Side-chain changes in a nanobody against a Ketogulonicigenium vulgare glyoxalase-related protein

The target, a glyoxalase-related protein domain-containing protein: MARIDHLKTEARALRAQNPHLTHSAALESVAQSHGYRDWNTASADAQRPLELGAPVAGHYLGHAFTGRLLDVQTLDASGRQRLTVQFDTPIDVVESQHFSAYRQRATATVEANGVSPARLGNGTPQMQIWRDSRRM

The starting nanobody: QVQLVESGGGLVQAGGSLRLSCAASRSVLGFIIVGWYRQAPGKQRELVADILDNGSTYYADSVKGRFTIARDNAKNTAYLQMNSLKPEDTAVYYCNAQIDGPDILDLWGQGTQVTVSS

Structure prediction before any mutation:
């Protein structure tokens, strides 16, 4: 499972701003900032499959979110899933300086790592999703 | 695979009119938002007009009162009516749309040339 990749990305960013941190210390710090006791606990939790009703977090259309899974559909043997997420706070689904359109729910297709193959115009994944450990 | 297909560009004399169309190549659930952008040589791409699914519109100051954006939801098509054209309107015009569906698509057309001669 690559659902831990968002924490690894955070740890790399933390090291870039704090160059005296070791890789291991950055991983521990990021795990603790997400409510885990340590990196080993965070890593073990990331290997658990996302289940219906799970608290989740991520980015959708470039917006950070928290929410819950309302539906999980396995699409094929590669582990692709169609997810329906109920957001805790509605997401603006329109990329415009002049308009907003808010949705409380969204459906997205993701690979086994929780990252959508669908991309925004800037190349960022349309969806990246992981278990929200702070609400377990 | 869904593509956006633009049409209606061409050469026109100053003061003339053109109507651009942007259509989805396949049936889709609908445009959440669709807009027209333009890029003249040596300039950055700029938003000309856009229209939201509820009919709300925005126009750049440089085209307000001369250009009208409209949409036909049944045909999944958007239009840009360009009146009182000026040489400074000369550019490649692109449509961009966010299209509703199981995943939201964000697509660009390949562009259509508009040339306004004096």
């Amino acid at each position: 499972m690559a659902r831990i990749d968002h924490l690894k990305t955070e740890a790399r960013a933390l090291r870039a701003q704090n160059p005296h941190l070791t890789h291991s210390a950055a991983l521990e710090s990021v795990a603790q900032s997400h409510g885990y006791r340590d990196w080993n606990t965070a890593s073990a939790d990331a290997q658990r499959p996302l289940e219906l009703g799970a608290p989740v977090a991520g980015h959708y259309l470039g917006h950070a979110f928290t929410g819950r899974l309302l539906d999980v559909q396995t699409l094929d043997a590669s582990g692709r899933q169609r997810l329906t997420v109920q957001f805790d706070t509605p997401i603006d689904v329109v990329e415009s300086q002049h308009f907003s359109a808010y949705r409380q729910r969204a459906t997205a297709t993701v690979e086994a790592n929780g990252v959508s193959p669908a991309r925004l115009g800037n190349g960022t994944p349309q969806m990246q999703i992981w278990r929200d450990s702070r609400r377990m | 695979q869904v593509q956006l297909v633009e049409s209606g560009g061409g050469l026109v004399q100053a003061g003339g009119s053109l109507r651009l169309s942007c259509a989805a190549s396949r049936s889709v659930l609908g445009f959440i938002i669709v807009g027209w952008y333009r890029q003249a040589p040596g300039k950055q791409r700029e938003l000309v007009a856009d229209i939201l699914d509820n009919g709300s519109t925005y126009y750049a100051d440089s085209v307000k009162g001369r250009f009208t954006i409209a949409r036909d939801n049944a045909k999944n098509t958007a239009y840009l009516q360009m009146n009182s054209l000026k040489p400074e309107d000369t550019a490649v015009y692109y449509c961009n749309a966010q299209i509703d569906g199981p995943d939201i698509l964000d697509l660009w057309g390949q562009g259509t040339q508009v040339t306004v001669s004096s």

The site combined a target loop, running from Val93 through His98 and Phe99 to Arg103, with a strand carrying Thr107 to Thr109. Tyr60, Arg82 and the stretch from Ala118 to Gln126 lay alongside. The binder's CDR1 and CDR2 sat against Val94 and Phe99, while CDR3 reached toward the strand and Gln126. Numbering is sequential along each chain, not Kabat or IMGT. All structures and outcomes here were computed, and none came from an assay.

1. Changing aspartate 103 to glutamate in CDR3 probably left the binder holding the target much more tightly. Asp103 already hydrogen-bonded to the side chain and backbone of target Thr109. Glu103 kept those bonds, packed along Thr107 to Thr109 and formed a salt bridge with target Arg82, presumably thanks to its extra methylene. Although binder Ile33 lost its packing on target Phe99, this design became the current lead.

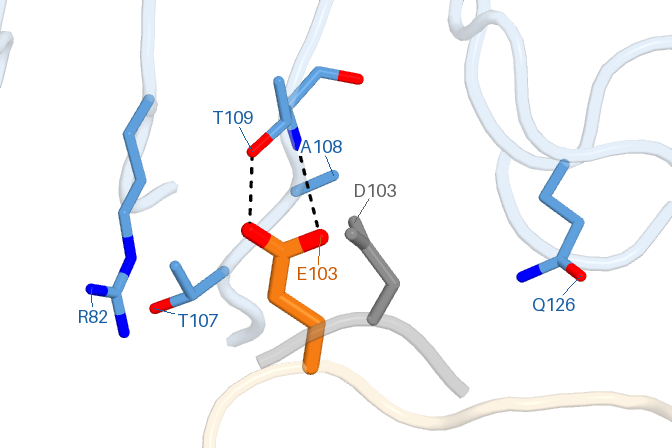
Aspartate 103 to glutamate by Arg82 and Thr107 to Thr109, with the old side chain gray, the new one orange and target residues blue. These views use one predicted model apiece and draw its polar contacts as dashes; some don't hold up in repeat predictions, and the text doesn't count them.

2. With isoleucine 32 to phenylalanine and glutamate 103 to leucine, predicted binding deteriorated sharply, and no reliable pose emerged. Leucine could not supply the salt bridge to target Arg82, a plausible cause. However, Ile32 in CDR1 had only grazed target Val94 and Arg103, and a ring there may also have fitted badly.

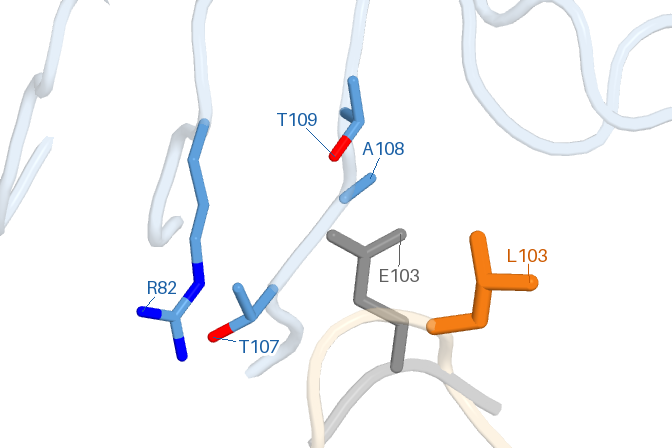
Glutamate 103 to leucine, with target Arg82 and Thr107 to Thr109.

3. The computed effect of aspartate 50 to phenylalanine with proline 102 to aspartate was a large decrease in binding. The complex could not be modelled confidently. Asp50 in CDR2 had packed on target Phe99 and hydrogen-bonded to Ser96, a bond unavailable to a phenylalanine side chain. Pro102 hardly touched target Thr107 but may have shaped CDR3.

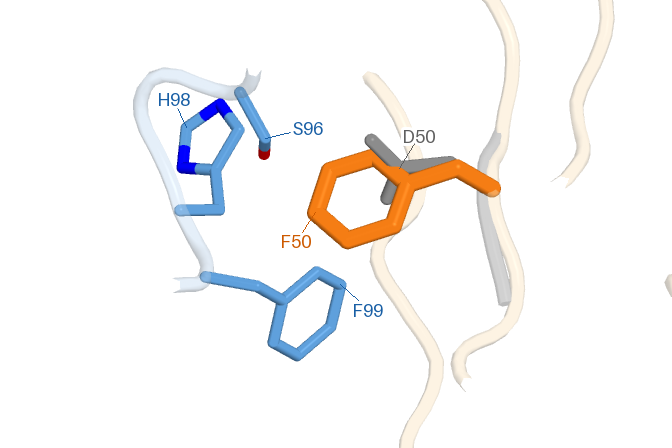
Aspartate 50 to phenylalanine, with target Ser96, His98 and Phe99.

4. Predicted binding after leucine 52 to isoleucine was about the same. Both isomers packed against target Val94 and Phe99, so this CDR2 position seemed indifferent to where the side chain branched. The current lead kept Leu52.

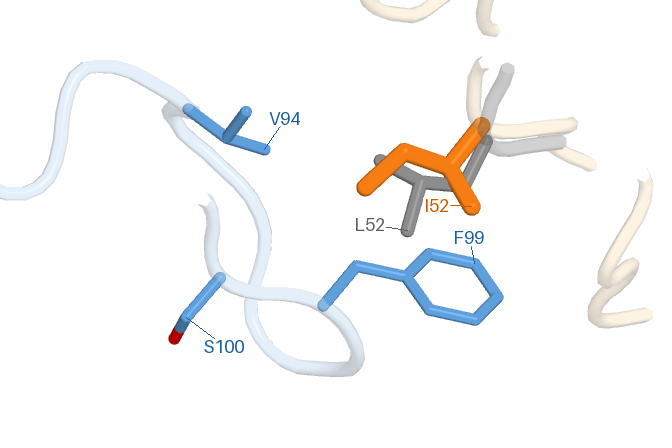
Leucine 52 to isoleucine, with target Val94 and Phe99.

5. Together, isoleucine 104 to valine and leucine 105 to phenylalanine greatly hindered modelled binding, and the pose changed. The shorter Val104 kept the backbone hydrogen bond to target Gln126 but lost the packing on Val93. Neither residue at 105 made steady contact, so the new ring offered no visible compensation.

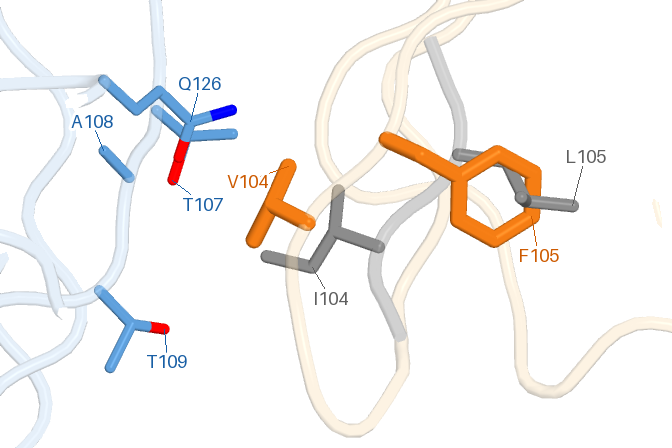
Isoleucine 104 to valine and leucine 105 to phenylalanine, with target Thr107 to Thr109 and Gln126.

6. Leucine 52 to valine plus serine 56 to tyrosine probably left the binder much weaker, with no dependable pose. Both original CDR2 residues had rested on target Phe99, and Leu52 also on Val94. Valine may have fallen short of that surface, or tyrosine may have crowded it.

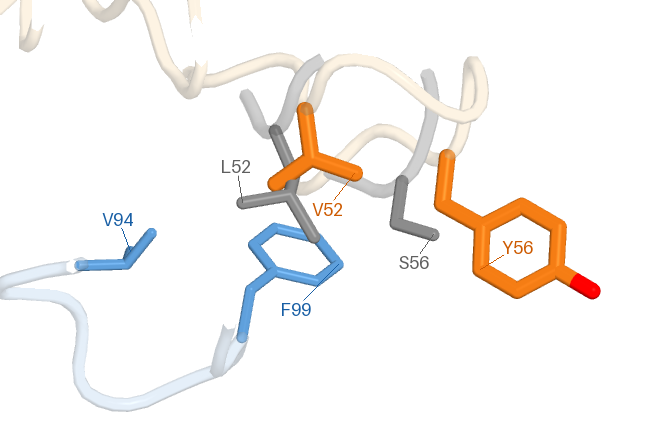
Leucine 52 to valine and serine 56 to tyrosine, with target Val94 and Phe99.

7. For the tyrosine 58 to serine variant, predicted binding deteriorated badly, and the binder's placement became uncertain. Tyr58 in CDR2 had packed against target His98 and Phe99. Serine kept a hydroxyl but removed the ring, suggesting that the broad packing surface was what mattered.

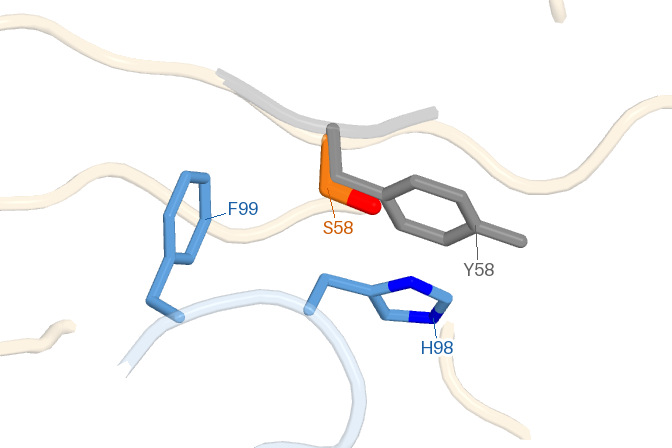
Tyrosine 58 to serine, with target His98 and Phe99.

8. The calculated change in binding for isoleucine 33 to glutamine was a steep decrease. No convincing complex was found. Ile33 in CDR1 had packed on target Val94, and a flexible, polar amide likely made a poor partner for that hydrophobic side chain.

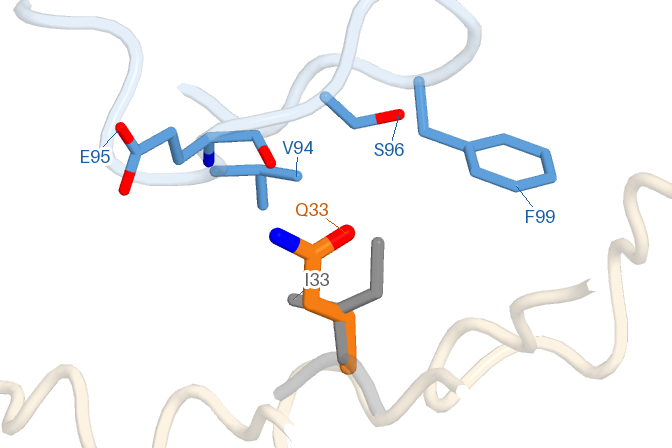
Isoleucine 33 to glutamine, with target Val94 to Ser96 and Phe99.

9. Binding after leucine 52 to isoleucine and glutamine 98 to leucine was predicted to be stronger, making this the current lead. In CDR3, Gln98 had hydrogen-bonded to the backbone of target Val93 and Glu95 and touched Val94. Leu98 gave up those bonds and packed on both valines, while Ile52 touched only Phe99. Binder Ile104 lost its Val93 contact, and binder Asp106 escaped the like charge of Glu95 and gained a backbone hydrogen bond to Gln126. Since Ile52 alone had been neutral, Leu98 was the likely source of the gain.

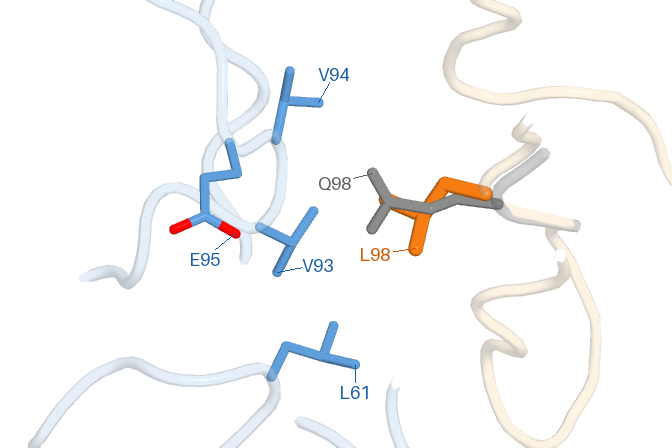
Glutamine 98 to leucine, with target Leu61 and Val93 to Glu95.

10. For this binder, isoleucine 104 to methionine with leucine 105 to phenylalanine helped predicted binding, and both were carried forward. The longer Met104 reached target Tyr60 and Val93 while keeping the backbone bond to Gln126. Leu105 had merely brushed Gln126, whereas Phe105 packed on target Ala118. Binder Leu98 lost contact with Val94. Phe105 had also been in design 5, so its value may have depended on its neighbours.

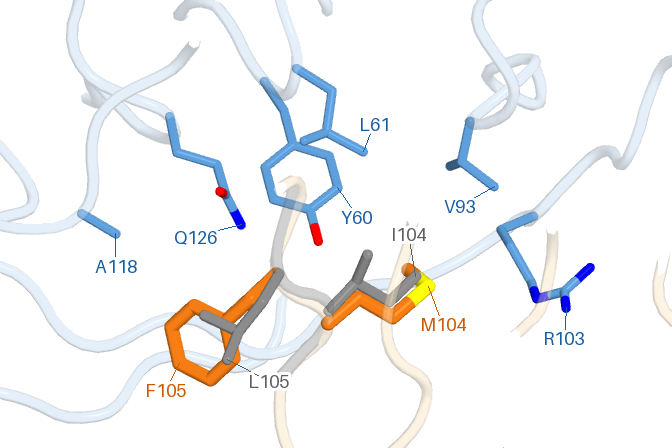
Isoleucine 104 to methionine and leucine 105 to phenylalanine, with target Tyr60, Val93, Ala118 and Gln126.

11. Serine 56 to glycine with proline 102 to valine probably left the binder holding on about as tightly. Gly56 kept only a faint contact with target Phe99, and Val102, like proline, just skimmed target Thr107. Neither original side chain looked essential, and the current lead stood.

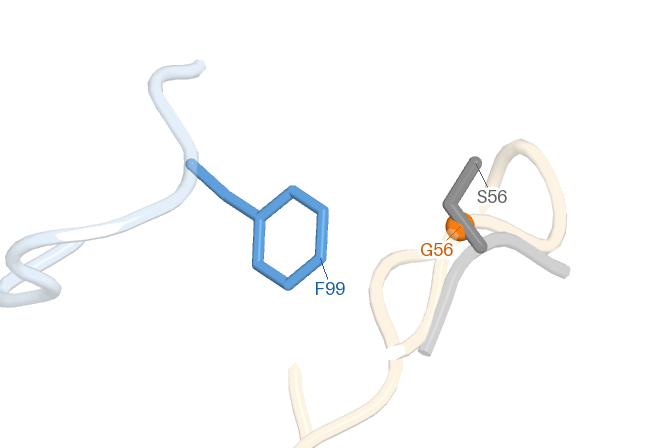
Serine 56 to glycine, with target Phe99.

12. For the variant with isoleucine 52 to tryptophan and aspartate 106 to phenylalanine, modelled binding fell steeply, leaving no trustworthy pose. Ile52 had packed on target Phe99, while Asp106 had touched target Leu120 and bonded through its backbone to Gln126. Either large ring could have been too bulky.

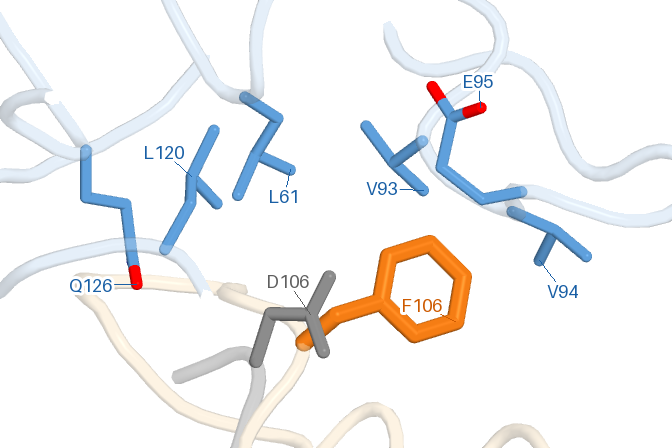
Aspartate 106 to phenylalanine, with target Glu95, Leu120 and Gln126.

13. Tyrosine 58 to histidine produced essentially no change in computed binding. His58 preserved the packing on target His98 and Phe99 and added a hydrogen bond to His98, without evident benefit. Set beside the serine result, this suggested that a flat ring was the useful feature. Tyr58 stayed.

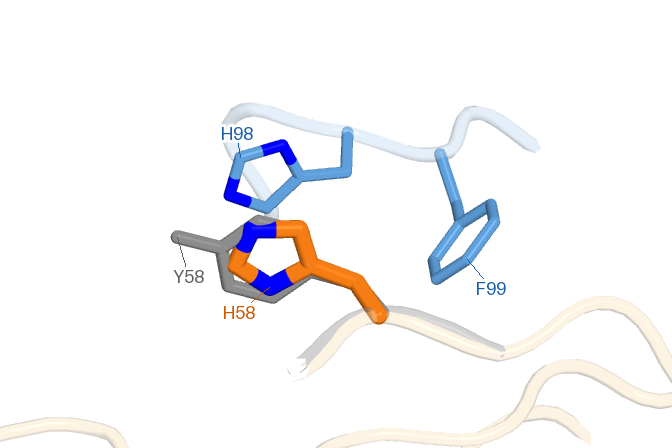
Tyrosine 58 to histidine, with target His98 and Phe99.

14. Expected binding after glutamate 103 to leucine and methionine 104 to valine was far weaker, and the pose was unresolved. The pair removed the carboxylate facing target Arg82 and shortened the side chain that had reached Tyr60 and Val93. Each replacement residue had appeared in an earlier weakened design, but never alone.

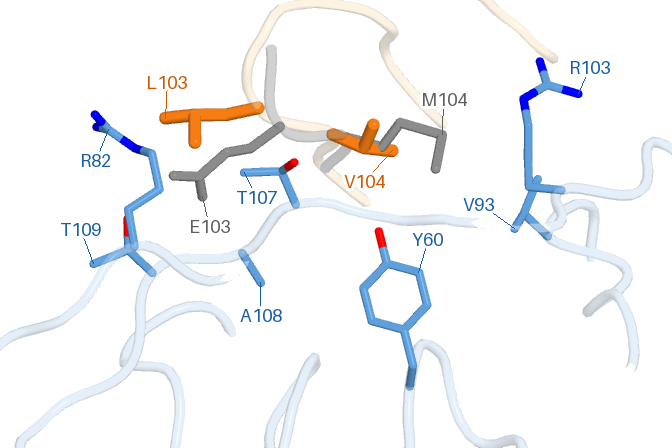
Glutamate 103 to leucine and methionine 104 to valine, with target Tyr60, Arg82, Val93 and Thr109.

15. Isoleucine 52 to tryptophan with aspartate 106 to threonine severely hindered predicted binding. No firm pose remained. Trp52 was shared with design 12, making crowding near target Phe99 a reasonable suspicion. Both designs also replaced Asp106 beside target Leu120, however, so that loss could equally have been responsible.

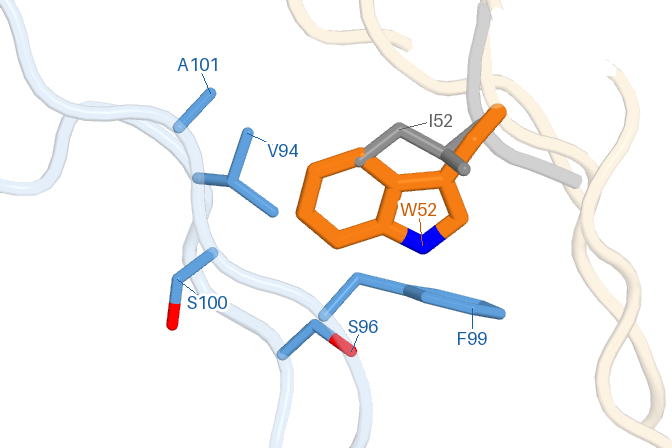
Isoleucine 52 to tryptophan, with target Val94, Ser96 and Phe99.

16. Serine 56 to asparagine plus tyrosine 58 to arginine probably loosened binding greatly, and the binder could not be placed reliably. Arginine put a flexible, charged chain where a ring had lain against target His98 and Phe99. Asparagine added bulk beside Phe99, and the two effects could not be separated.

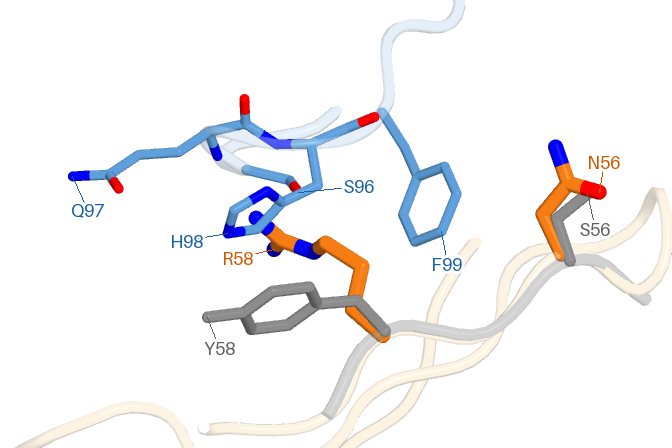
Serine 56 to asparagine and tyrosine 58 to arginine, with target Ser96 to Phe99.

17. With serine 56 to tryptophan and tyrosine 58 to threonine, predicted binding deteriorated heavily, again without a credible pose. Threonine, like serine, lacked the ring that had covered target His98 and Phe99. A ring at 56 evidently did not make up for it and may itself have been too large.

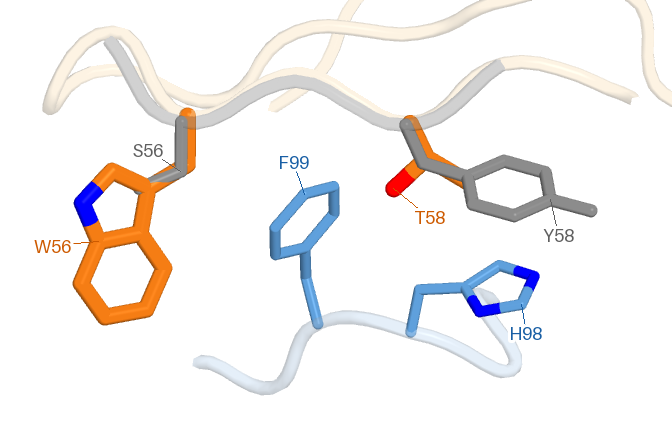
Serine 56 to tryptophan and tyrosine 58 to threonine, with target His98 and Phe99.

The best overall was design 10, with a confidently modelled interface and far stronger predicted binding than the start. It carried Ile52, Leu98, Glu103, Met104 and Phe105.

Its sequence: QVQLVESGGGLVQAGGSLRLSCAASRSVLGFIIVGWYRQAPGKQRELVADIIDNGSTYYADSVKGRFTIARDNAKNTAYLQMNSLKPEDTAVYYCNALIDGPEMFDLWGQGTQVTVSS

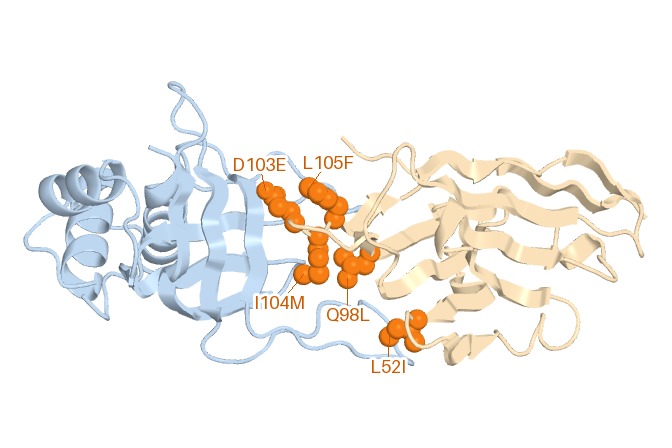
The whole final complex, with the target pale blue, the binder pale orange and side chains that differ from the start as orange spheres.

In CDR3, the predictions favored glutamate at binder position 103, long enough to pair with target Arg82 while bonding to Thr109. They also favored hydrophobic side chains around target Val93, namely Leu98 and Met104, the latter reaching Tyr60 and tested only together with Phe105 on target Ala118. Around target Val94, His98 and Phe99, they favored hydrophobic Ile33, leucine or isoleucine at 52, a small residue at 56, and tyrosine or histidine at 58. Binder Asp50 and Asp106, against target Ser96 and Leu120 respectively, seemed worth keeping.

The clearest substitutions to avoid were glutamine at 33 and serine at 58, each predicted to be very damaging alone. Leucine at 103, valine at 52 or 104, and large rings at 50, 52, 56 or 106 also looked unfavorable, though each was seen only alongside another substitution.